# Tuning an antibody Fv against a beta-lactamase hydrolase-like protein

The target is the beta-lactamase hydrolase-like protein phosphatase-like domain-containing protein from Alphaproteobacteria, possibly just one domain of it.

Target sequence: MRIKRLNGMFTVATQVDLAKIGKIAETGYKAIVCNRPDGEGADQPGFEEMSKIARDLGLRTVYTPIALTGATEKDHAAFARVLEDMPKPILAY

Starting Fv, with heavy (HC) and light (LC) chains each numbered sequentially: VH: QVQLRESGPGLVKPSQTLSLTCTVSGDSIAKFFLSWNWIRQRPGRGLEWIGYINYNGITNYNPSLRSRIAISLETAKNQLSLRLSSVSAADTAIYYCARRQYDETDIDLTFGFDFWGQGTLVTVSS VL: DIQMTQSPSSLSASVGDRVTITCRASHNIENYLNWYQQKPGKAPKLLIYAASNLHSGVPSRFSGSGSRTDFTLTISSLQPEDFAAYYCQQDLILPFTFGQGTRLEIK

In silico complex, binder last:
């Protein structure tokens, strides 16, 4: 899972593998933000399944799906609130 | 050069709480991509991972011990601690602290427990 | 939990011998397998991480191979300082788990 830290509080990642959620917790993230809509890929883990595992490991999670066609103004507003409200550092995918 | 050293009482009575400290020198415990771990070695039973804490205070514990463990950081002293409650003779072991590290660009890249303390023997006896 | 099983539990060998120790995981752990050496009265020392990568300062006579469930540690020409216990350990999924150990003794 490749990651890129945009600043000290925010990291973007490729698709989160369910087996690797423990590594996200251990490295120092406090929250996972899922921007990928459920059902986008054939073998894609769903948000709820990821969220159950992550919460058991002490992480907060939130679902803010953004369609491949692009983010709407509603999507930008929802994501901005998430960035404000969630504990940092955040890993988003 | 990173060094870890465990300290604490060598003898603890049954039903009491075992308390250990690990002092880290040569690096800061308040770093991203690191975790600080407790591992024990009981006579004849090999190595058992107890749990970790990261710089943000997130802990994860071995389910076999979870109800009895508390791991904490004291960043100002560059220390981590272990408390294990309600001990019995089965908790007699050498206790180690150890570091794990992740790559900062690919968290699939891990380097095992790369630094260990020398270990401290804790005996649980009346 | 992922069970790690080492084979053999002990072996005797002579200086100069080629030695292999195996480790089997109960589940696919990809390459998340580490090897440690432990001498009496000392802490474990990391030898190999990610199945095949030699840790800094470890002699090149040590090597690791394998993936998924089956892994091997090899010492190409045994030296006097290599008589020790050896442990494998998986770090894919919590709880992190160790093999039961292999004791390597002088013949």
């Amino acid at each position: 899972m490749r990651i890129k830290r945009l600043n000290g509080m925010f990291t973007v990642a490729t698709q989160v593998d369910l087996a690797k959620i423990g590594k996200i917790a251990e490295t120092g993230y406090k929250a996972i933000v899922c921007n990928r809509p459920d059902g986008e890929g054939a073998d894609q883990p769903g948000f709820e399944e990821m969220s159950k595992i992550a919460r058991d490991l002490g992480l907060r999670t939130v679902y803010t799906p953004i369609a491949l066609t692009g983010a709407t103004e509603k999507d930008h507003a929802a994501f901005a609130r998430v960035l404000e409200d969630m504990p940092k550092p955040i890993l988003a995918y | 050069q990173v060094q870890l050293r465990e300290s604490g009482p060598g003898l603890v009575k049954p039903s009491q709480t075992l308390s250990l400290t690990c002092t880290v020198s040569g690096d800061s415990i308040a770093k991203f991509f690191l975790s600080w771990n407790w591992i024990r070695q009981r006579p004849g039973r090999g190595l058992e991972w107890i749990g970790y804490i990261n710089y943000n205070g997130i802990t994860n514990y071995n389910p076999s011990l979870r109800s009895r463990i508390a791991i904490s950081l004291e960043t100002a002293k560059n220390q981590l601690s272990l408390r294990l409650s309600s001990v019995s003779a089965a908790d007699t072991a050498i206790y180690y602290c150890a570091r794990r590290q992740y790559d900062e660009t690919d968290i699939d890249l891990t380097f095992g427990f790369d630094f260990w303390g020398q270990g401290t023997l804790v005996t649980v006896s009346s | 939990d992922i069970q790690m099983t080492q084979s053999p539990s002990s072996l005797s060998a002579s200086v100069g011998d080629r030695v292999t120790i195996t480790c089997r995981a109960s589940h696919n752990i990809e390459n998340y397998l580490n090897w440690y050496q432990q001498k009496p009265g000392k802490a474990p020392k990391l030898l190999i991480y990610a199945a095949s990568n030699l840790h800094s300062g470890v002699p090149s006579r040590f090597s690791g191979s394998g993936s998924r469930t089956d892994f091997t540690l090899t010492i190409s020409s045994l030296q006097p300082e290599d008589f020790a216990a050896y442990y494998c350990q998986q770090d894919l999924i919590l709880p992190f788990t160790f093999g039961q150990g292999t004791r390597l003794e002088i013949k």

All structures and binding outcomes here are computed predictions, with no measured affinities behind them.

## 1. HC R100I + I107L

What happens when CDR-H3 trades an arginine for isoleucine and an isoleucine for leucine?

Result: Computed binding goes up, and this variant becomes the reference. HC R100 formed a salt bridge with target E26 but sat near the positive K23; isoleucine does neither. HC L107 keeps its predecessor's backbone hydrogen bond to target M1 and its fit against M1, I3, K23 and I24. Relieving the repulsion may outweigh losing the bridge, though either mutation could be responsible.

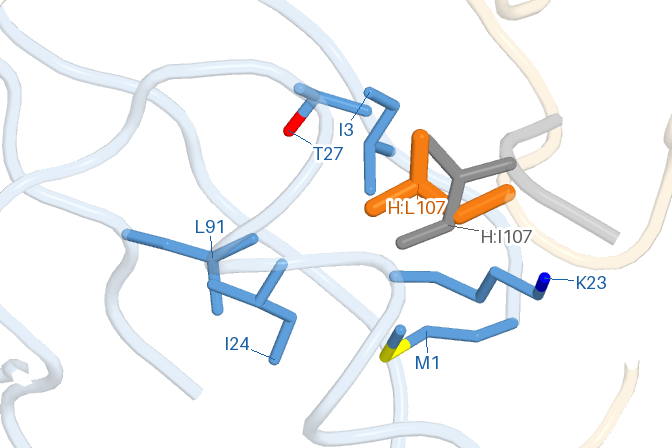
HC I107L beside target M1, I3, K23, I24, T27 and L91, with the old side chain gray, the new one orange and target residues blue. The close-ups each come from a single predicted structure, whose polar contacts are dashed; the description keeps to bonds found in a majority of the models.

## 2. HC L34W + L107F, LC L94F

Is there room for aromatic rings in place of three leucines?

Result: Computed binding drops sharply, and no reliable complex emerges. HC L34 and LC L94 only grazed the area around target E26, while HC L107 nestled against I3 and I24. Crowding is a plausible cause, but it cannot be pinned on one ring.

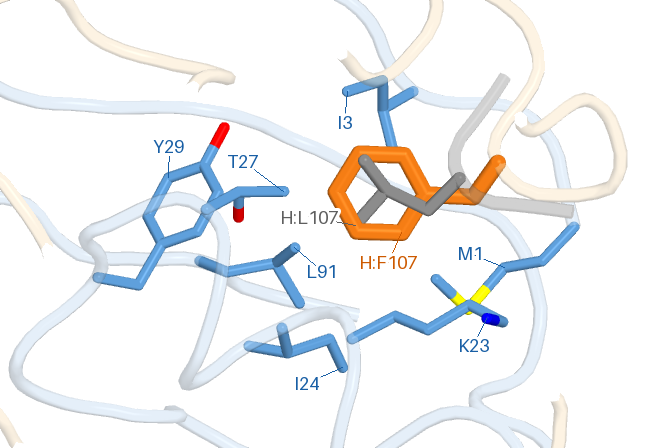
HC L107F with target M1, I3, K23, I24, T27, Y29 and L91.

## 3. HC F33L + L34F, LC L92P

Can two CDR-H1 neighbors swap side chains while CDR-L3 takes a proline?

Result: The variant comes out far behind in the prediction. HC F33 lay against target I3, R5, T27 and Y29 and hydrogen-bonded to the T27 backbone. Leucine retains only R5, HC F34 finds no lasting partner, and LC P92 trades contact with target K20 for a backbone hydrogen bond to K23. The antibody shifts, suggesting that the ring at HC 33 helps hold it in register.

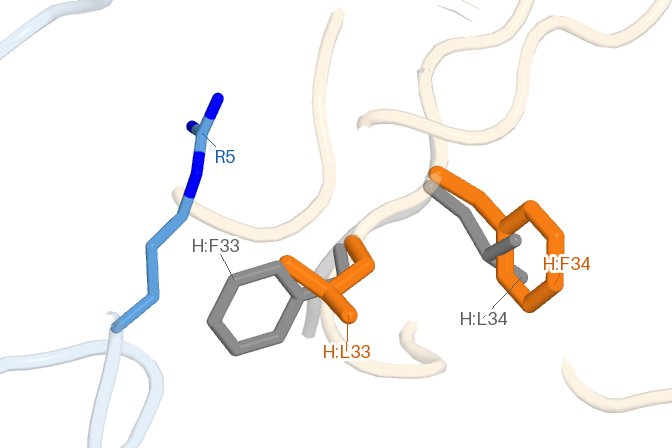
HC F33L + L34F near target R5, with the old binder laid onto the new pose.

## 4. HC Y102D + T110V, LC L92W

How do an aspartate and a valine in CDR-H3 fare alongside a tryptophan in CDR-L3?

Result: The predicted effect is strongly negative, leaving the antibody's placement uncertain. HC Y102 hydrogen-bonded to target E26 and leaned on T27; aspartate would bring a like charge toward E26. The changes at HC T110, which brushed target K23, and LC L92, which rested on K20, may also contribute.

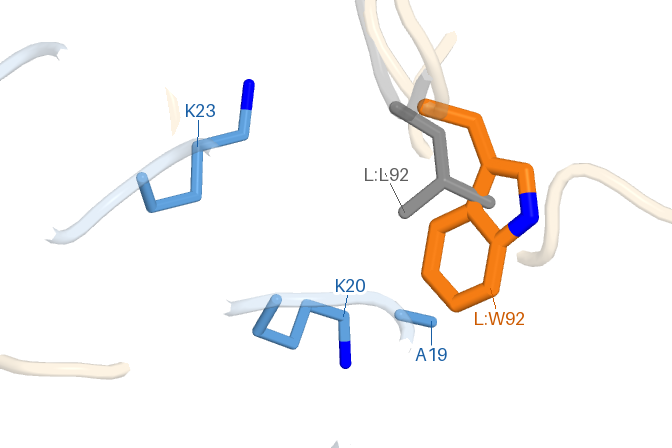
LC L92W, laid onto the reference pose, with target A19, K20 and K23.

## 5. HC F32M + Y55L + I58M

What if CDR-H1 and CDR-H2 give up two aromatics and an isoleucine for more flexible side chains?

Result: The variant comes out ahead in the prediction and is the new reference. HC M32 keeps target G28, Y29 and P89 but releases R5 and T27. HC L55 merely skims G28, where tyrosine rested, and HC 58 moves from target K30 to A25. Flexible chains may suit this helix end and loop, but the contacts alone do not explain the gain.

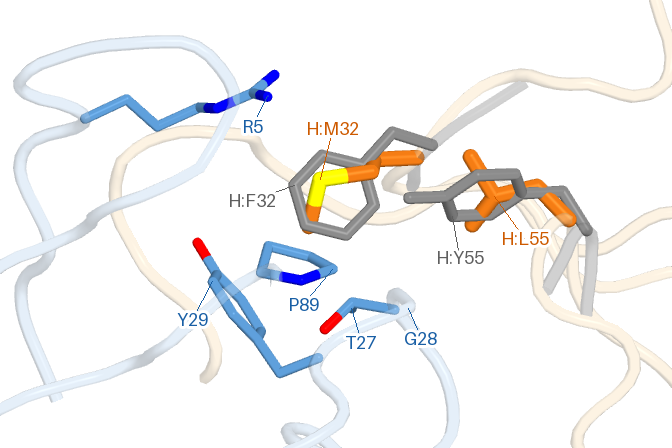
HC F32M + Y55L with target R5, T27, G28, Y29 and P89.

## 6. HC D106P, LC D91N + L92I

What follows from a proline in CDR-H3 and two conservative changes in CDR-L3?

Result: The set is predicted to be very harmful. LC N91 preserves the backbone hydrogen bond to target K23, and LC 92 moves from K20 to A19. HC D106 made only light contact, yet with proline there, its neighbors HC T105 and L107 lose their backbone bonds to target I3 and M1. Proline may distort the loop, and a new salt bridge from HC E104 to target R5 does not compensate.

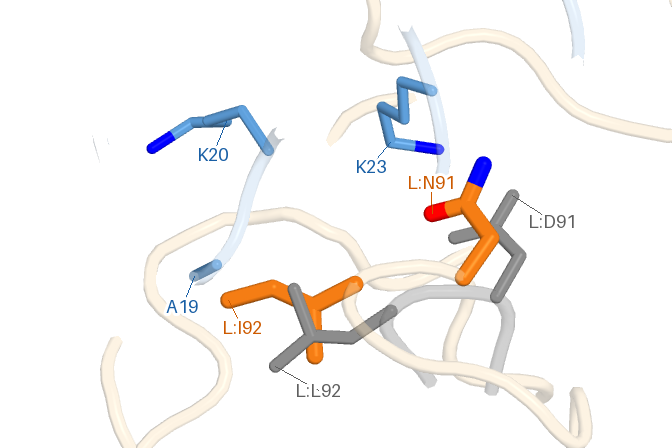
LC D91N + L92I with target A19, K20 and K23.

## 7. HC N56S, LC E30R

Does it matter if CDR-H2 takes a serine and CDR-L1 reverses a charge?

Result: Computed binding stays about level, so the reference stands. LC E30 paired with target K20 while sitting near the negative D17. Arginine pairs with D17 and sits near K20, so either charge appears to meet both attraction and repulsion. HC S56 still touches target K30 but lacks asparagine's hydrogen bond to the G28 backbone.

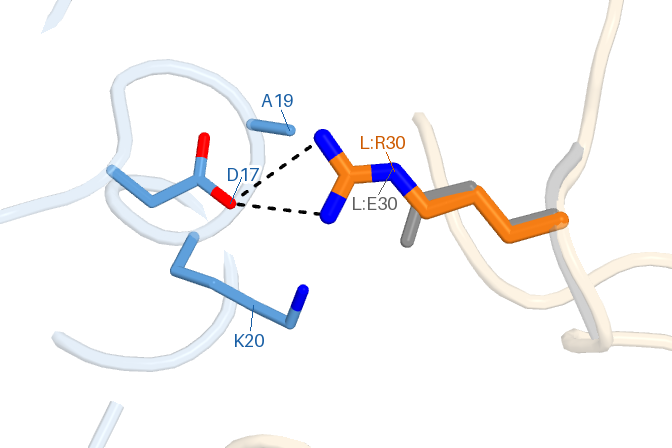
LC E30R with target D17, A19 and K20.

## 8. HC Y52L + L55N

What do a leucine and an asparagine do in CDR-H2?

Result: The pair is predicted to be harmless, with no gain to carry forward. Leucine at HC 52 has much less contact with target E26 than tyrosine did, but LC L94 now settles against E26, perhaps making up the difference. HC 55 stays at the fringe, near target T27 and G28.

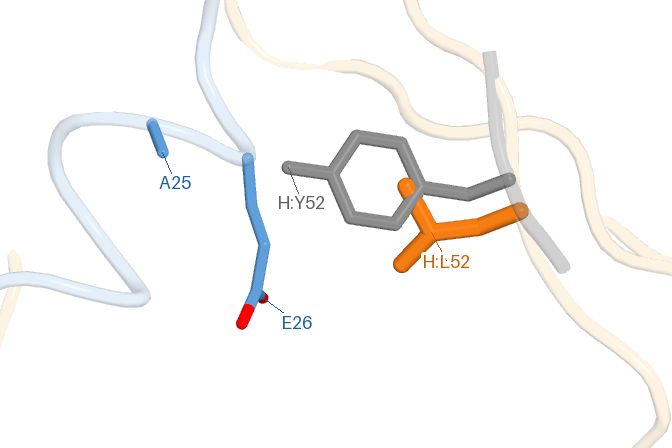
HC Y52L with target A25 and E26.

## 9. HC Y52V + N54D, LC L92I

What about valine and aspartate in CDR-H2, with isoleucine in CDR-L3?

Result: Computed binding falls steeply, with no dependable docking arrangement. HC N54 hydrogen-bonded to the backbone of target A25. Aspartate cannot donate that bond and adds negative charge near E26. That is a likely cost, although HC V52 and LC I92 also alter residues that touched target E26 and K20, respectively.

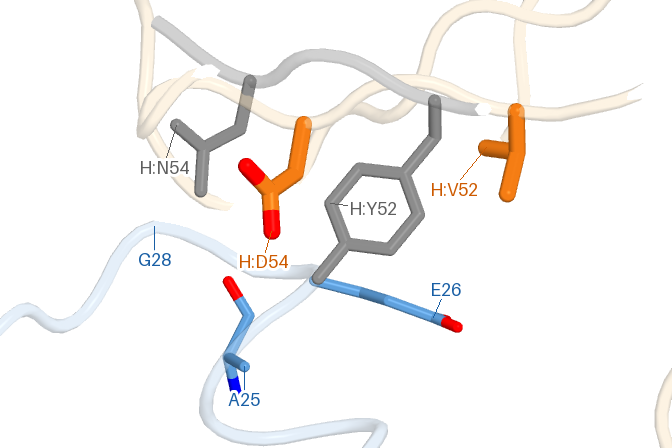
HC Y52V + N54D with target A25, E26 and G28.

## 10. HC F33R + Y102G, LC Y32F

How does the Fv respond when aromatics in CDR-H1, CDR-H3 and CDR-L1 all change?

Result: It lands far behind in the prediction, and its position on the target is unresolved. Arginine at HC 33 would face the positive target R5, and glycine at HC 102 removes the side chain that bonded to E26. LC Y32F seems milder, since it retains the ring that lay along target K20 and K23.

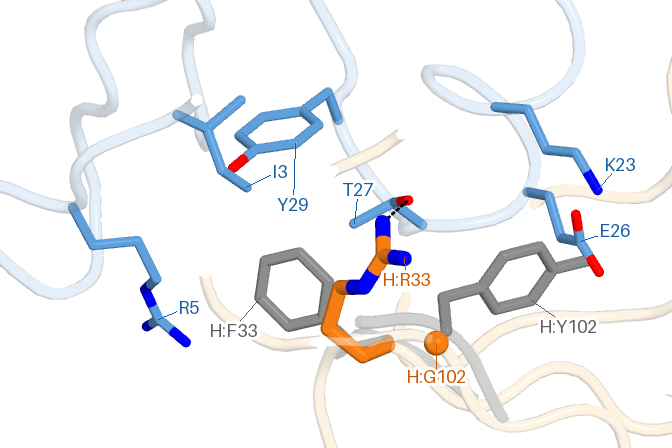
HC F33R + Y102G with target I3, R5, K23, E26, T27 and Y29.

## 11. HC M32W + F33S + N54A

Can CDR-H1 carry its ring one position earlier while CDR-H2 loses an amide?

Result: The predicted effect is severely negative, and no convincing complex forms. HC S33 is too small to span target I3, R5, T27 and Y29, and HC A54 has no side-chain donor for A25. Tryptophan at HC 32, where methionine met target P89, apparently cannot offset these changes.

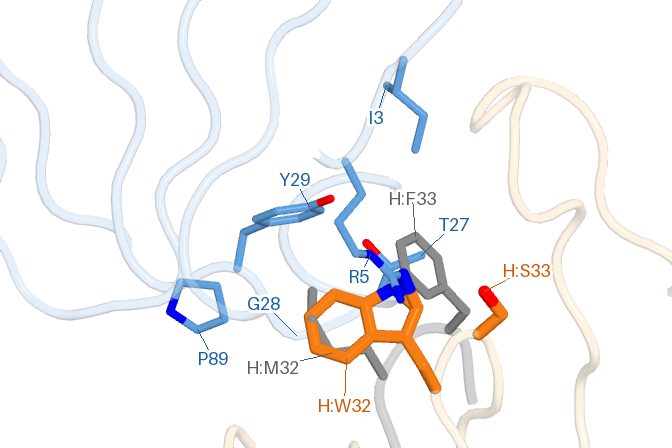
HC M32W + F33S with target I3, R5, T27, G28, Y29 and P89.

## 12. HC L55M + N56S + G57E

What comes of rewriting three consecutive CDR-H2 residues?

Result: The combination is predicted to be helpful and takes over as the reference. This time HC S56 keeps the hydrogen bond to the target G28 backbone and fits against both G28 and K30. HC M55 and E57 make no lasting contact, but HC N54 gains a bond to the target E26 backbone and HC M58 reaches G58. The loop may be better seated as a whole; the serine brought no gain in variant 7, so it cannot simply take the credit.

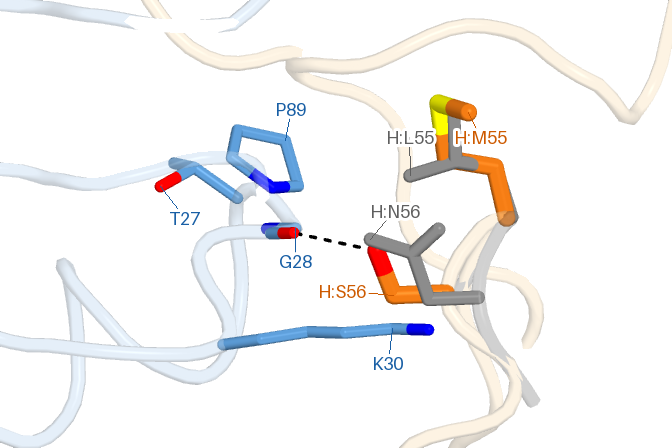
HC L55M + N56S with target T27, G28, K30 and P89.

## 13. HC M32G + F33L + Y52D

What happens with smaller side chains at three positions in CDR-H1 and CDR-H2?

Result: Computed binding goes down heavily, and the binding mode is uncertain. HC G32 has no side chain to offer target Y29 and P89, HC L33 lacks the ring that covered I3 and R5, and HC D52 would put an acid beside E26. Each could contribute.

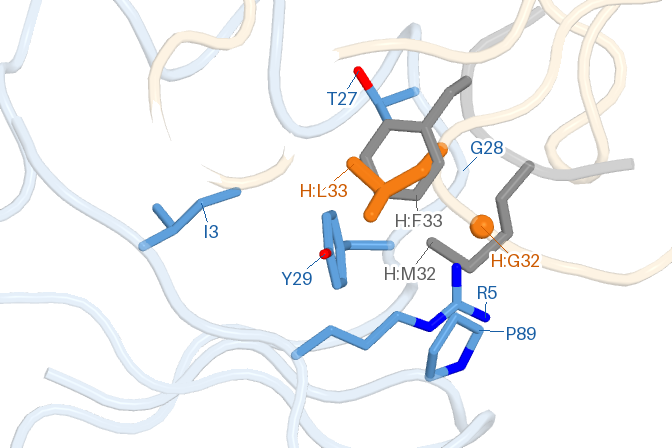
HC M32G + F33L with target I3, R5, T27, G28, Y29 and P89.

## 14. HC Y52L + T105Q

How does leucine in CDR-H2 combine with glutamine in CDR-H3?

Result: The predicted effect is neutral, and the reference is retained. HC 105 bonds to the strand residue I3 of the target through its backbone, which glutamine does as readily as threonine. As in variant 8, HC L52 draws back from target E26 and LC L94 moves in.

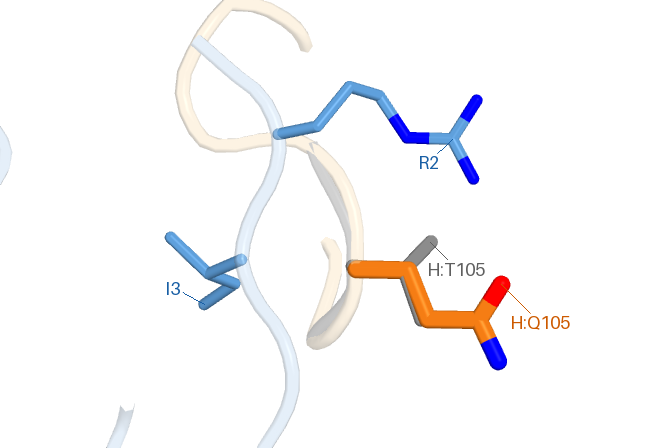
HC T105Q with target R2 and I3.

## 15. HC M32H + F33T + L107Q

Can polar residues stand in for three hydrophobic ones in CDR-H1 and CDR-H3?

Result: The variant trails by a wide margin in the prediction. HC H32 and T33 lose their hold on the target. HC Q107 leaves the leucine's contacts and instead hydrogen-bonds to target R2 and the I3 backbone. The antibody shifts, and HC Y102 loses its bond to target E26. The new polar bonds seem a poor replacement for nonpolar contact.

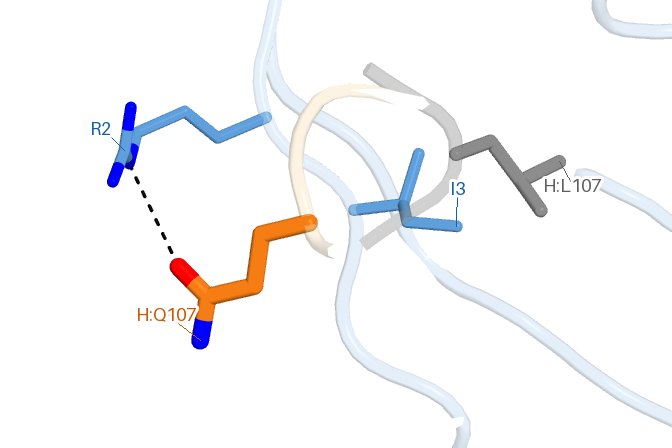
HC L107Q near target R2 and I3, with the old binder laid onto the new pose.

## 16. HC F33L + S35G, LC L94I

What does trimming CDR-H1 do when paired with an isoleucine in CDR-L3?

Result: These mutations are predicted to be highly harmful. HC L33 holds on to target T27, backbone bond included, but loses I3, R5 and Y29. HC 35 still only grazes target E26, and LC I94 gains firmer contact with L57. The missing ring is the likeliest cause, suggesting that the backbone bond alone is insufficient.

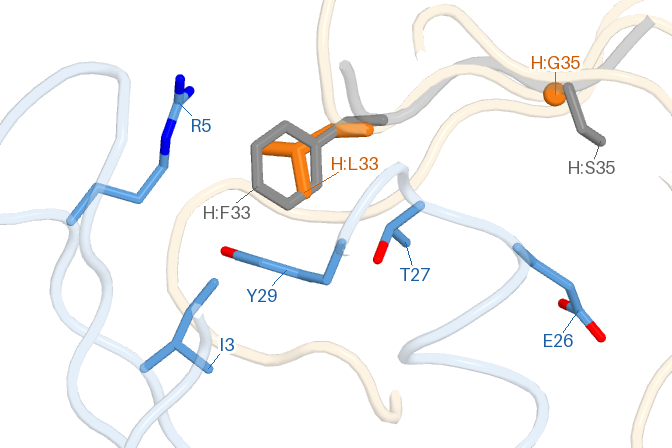
HC F33L + S35G with target I3, R5, E26, T27 and Y29.

## 17. HC Y52A + D106Q, LC Y32R

What if two tyrosines become alanine and arginine, and a CDR-H3 aspartate becomes glutamine?

Result: Computed binding goes down a long way. HC A52 no longer reaches target E26. LC R32 loses K20 and K23, plausibly repelled by those target lysines. HC 106 exchanges contact with target R2 for a backbone bond to K20, while HC L107 and D108 both lose their hydrogen bonds to M1.

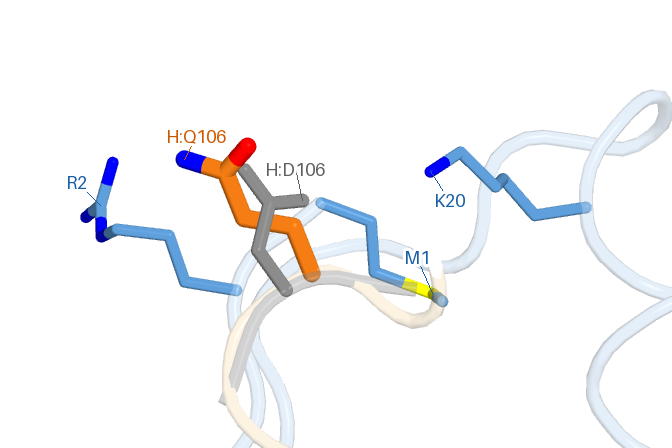
HC D106Q with target M1, R2 and K20.

## 18. HC F33L + D106F + L107F

Can CDR-H1 give up a phenylalanine while CDR-H3 gains two?

Result: The predicted effect is large and negative. HC F106 still meets target R2, and HC F107 extends its reach to T27 and L91. However, HC 107 and D108 lose their bonds to the target M1 backbone, and HC L33 retains only T27. Broader contact at one position does not appear to repay these losses.

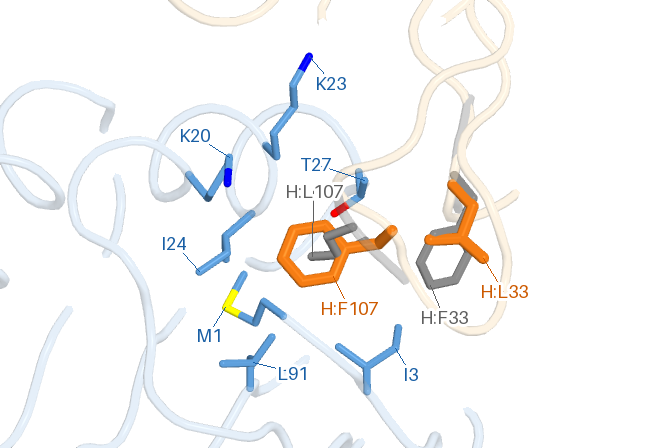
HC F33L + L107F with target M1, I3, K20, K23, I24, T27 and L91.

## What the predictions favor

Variant 12 is the best design overall, far ahead of the start in computed binding and with a confidently modelled interface. It carries HC F32M + Y55M + N56S + G57E + I58M + R100I + I107L, and its LC is unchanged.

Final sequence: VH: QVQLRESGPGLVKPSQTLSLTCTVSGDSIAKMFLSWNWIRQRPGRGLEWIGYINMSEMTNYNPSLRSRIAISLETAKNQLSLRLSSVSAADTAIYYCARIQYDETDLDLTFGFDFWGQGTLVTVSS VL: DIQMTQSPSSLSASVGDRVTITCRASHNIENYLNWYQQKPGKAPKLLIYAASNLHSGVPSRFSGSGSRTDFTLTISSLQPEDFAAYYCQQDLILPFTFGQGTRLEIK

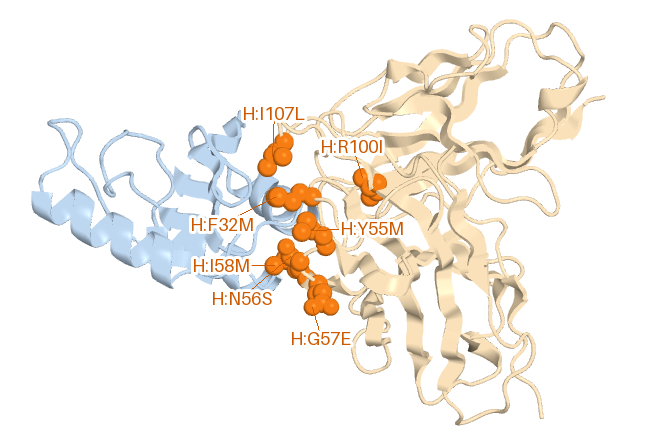
The final complex, with the target pale blue, the binder pale orange and side chains that differ from the start as orange spheres.

Because mutations came in groups, each preference is an inference. The predictions favor hydrophobic side chains on either side of target I3: phenylalanine at HC 33, spanning I3, R5, T27 and Y29, and an aliphatic residue such as leucine at HC 107, against M1, I3, K23 and I24. Every variant that replaces HC F33 falls far behind. CDR-H3 also appears to need its backbone bonds to target M1 and I3, which weaken whenever HC D106 is replaced.

Around the end of the target's helix, the favored partners are neutral hydrogen-bond donors: HC Y102 for the E26 side chain, HC N54 for the A25 and E26 backbone, and HC S56 for G28. Methionines at HC 32 and 58 suit the adjoining loops. Target K20 and K23 are met by the ring of LC Y32, with LC L92 and the acidic HC D108 also engaging K20.

There is latitude for leucine at HC 52, glutamine at HC 105, either charge at LC 30 and several side chains at HC 55. The predictions argue against acids facing target E26, positive charges beside R5, K20 or K23, aromatic bulk at HC 34 or 107, and small or polar replacements for the main hydrophobic contacts.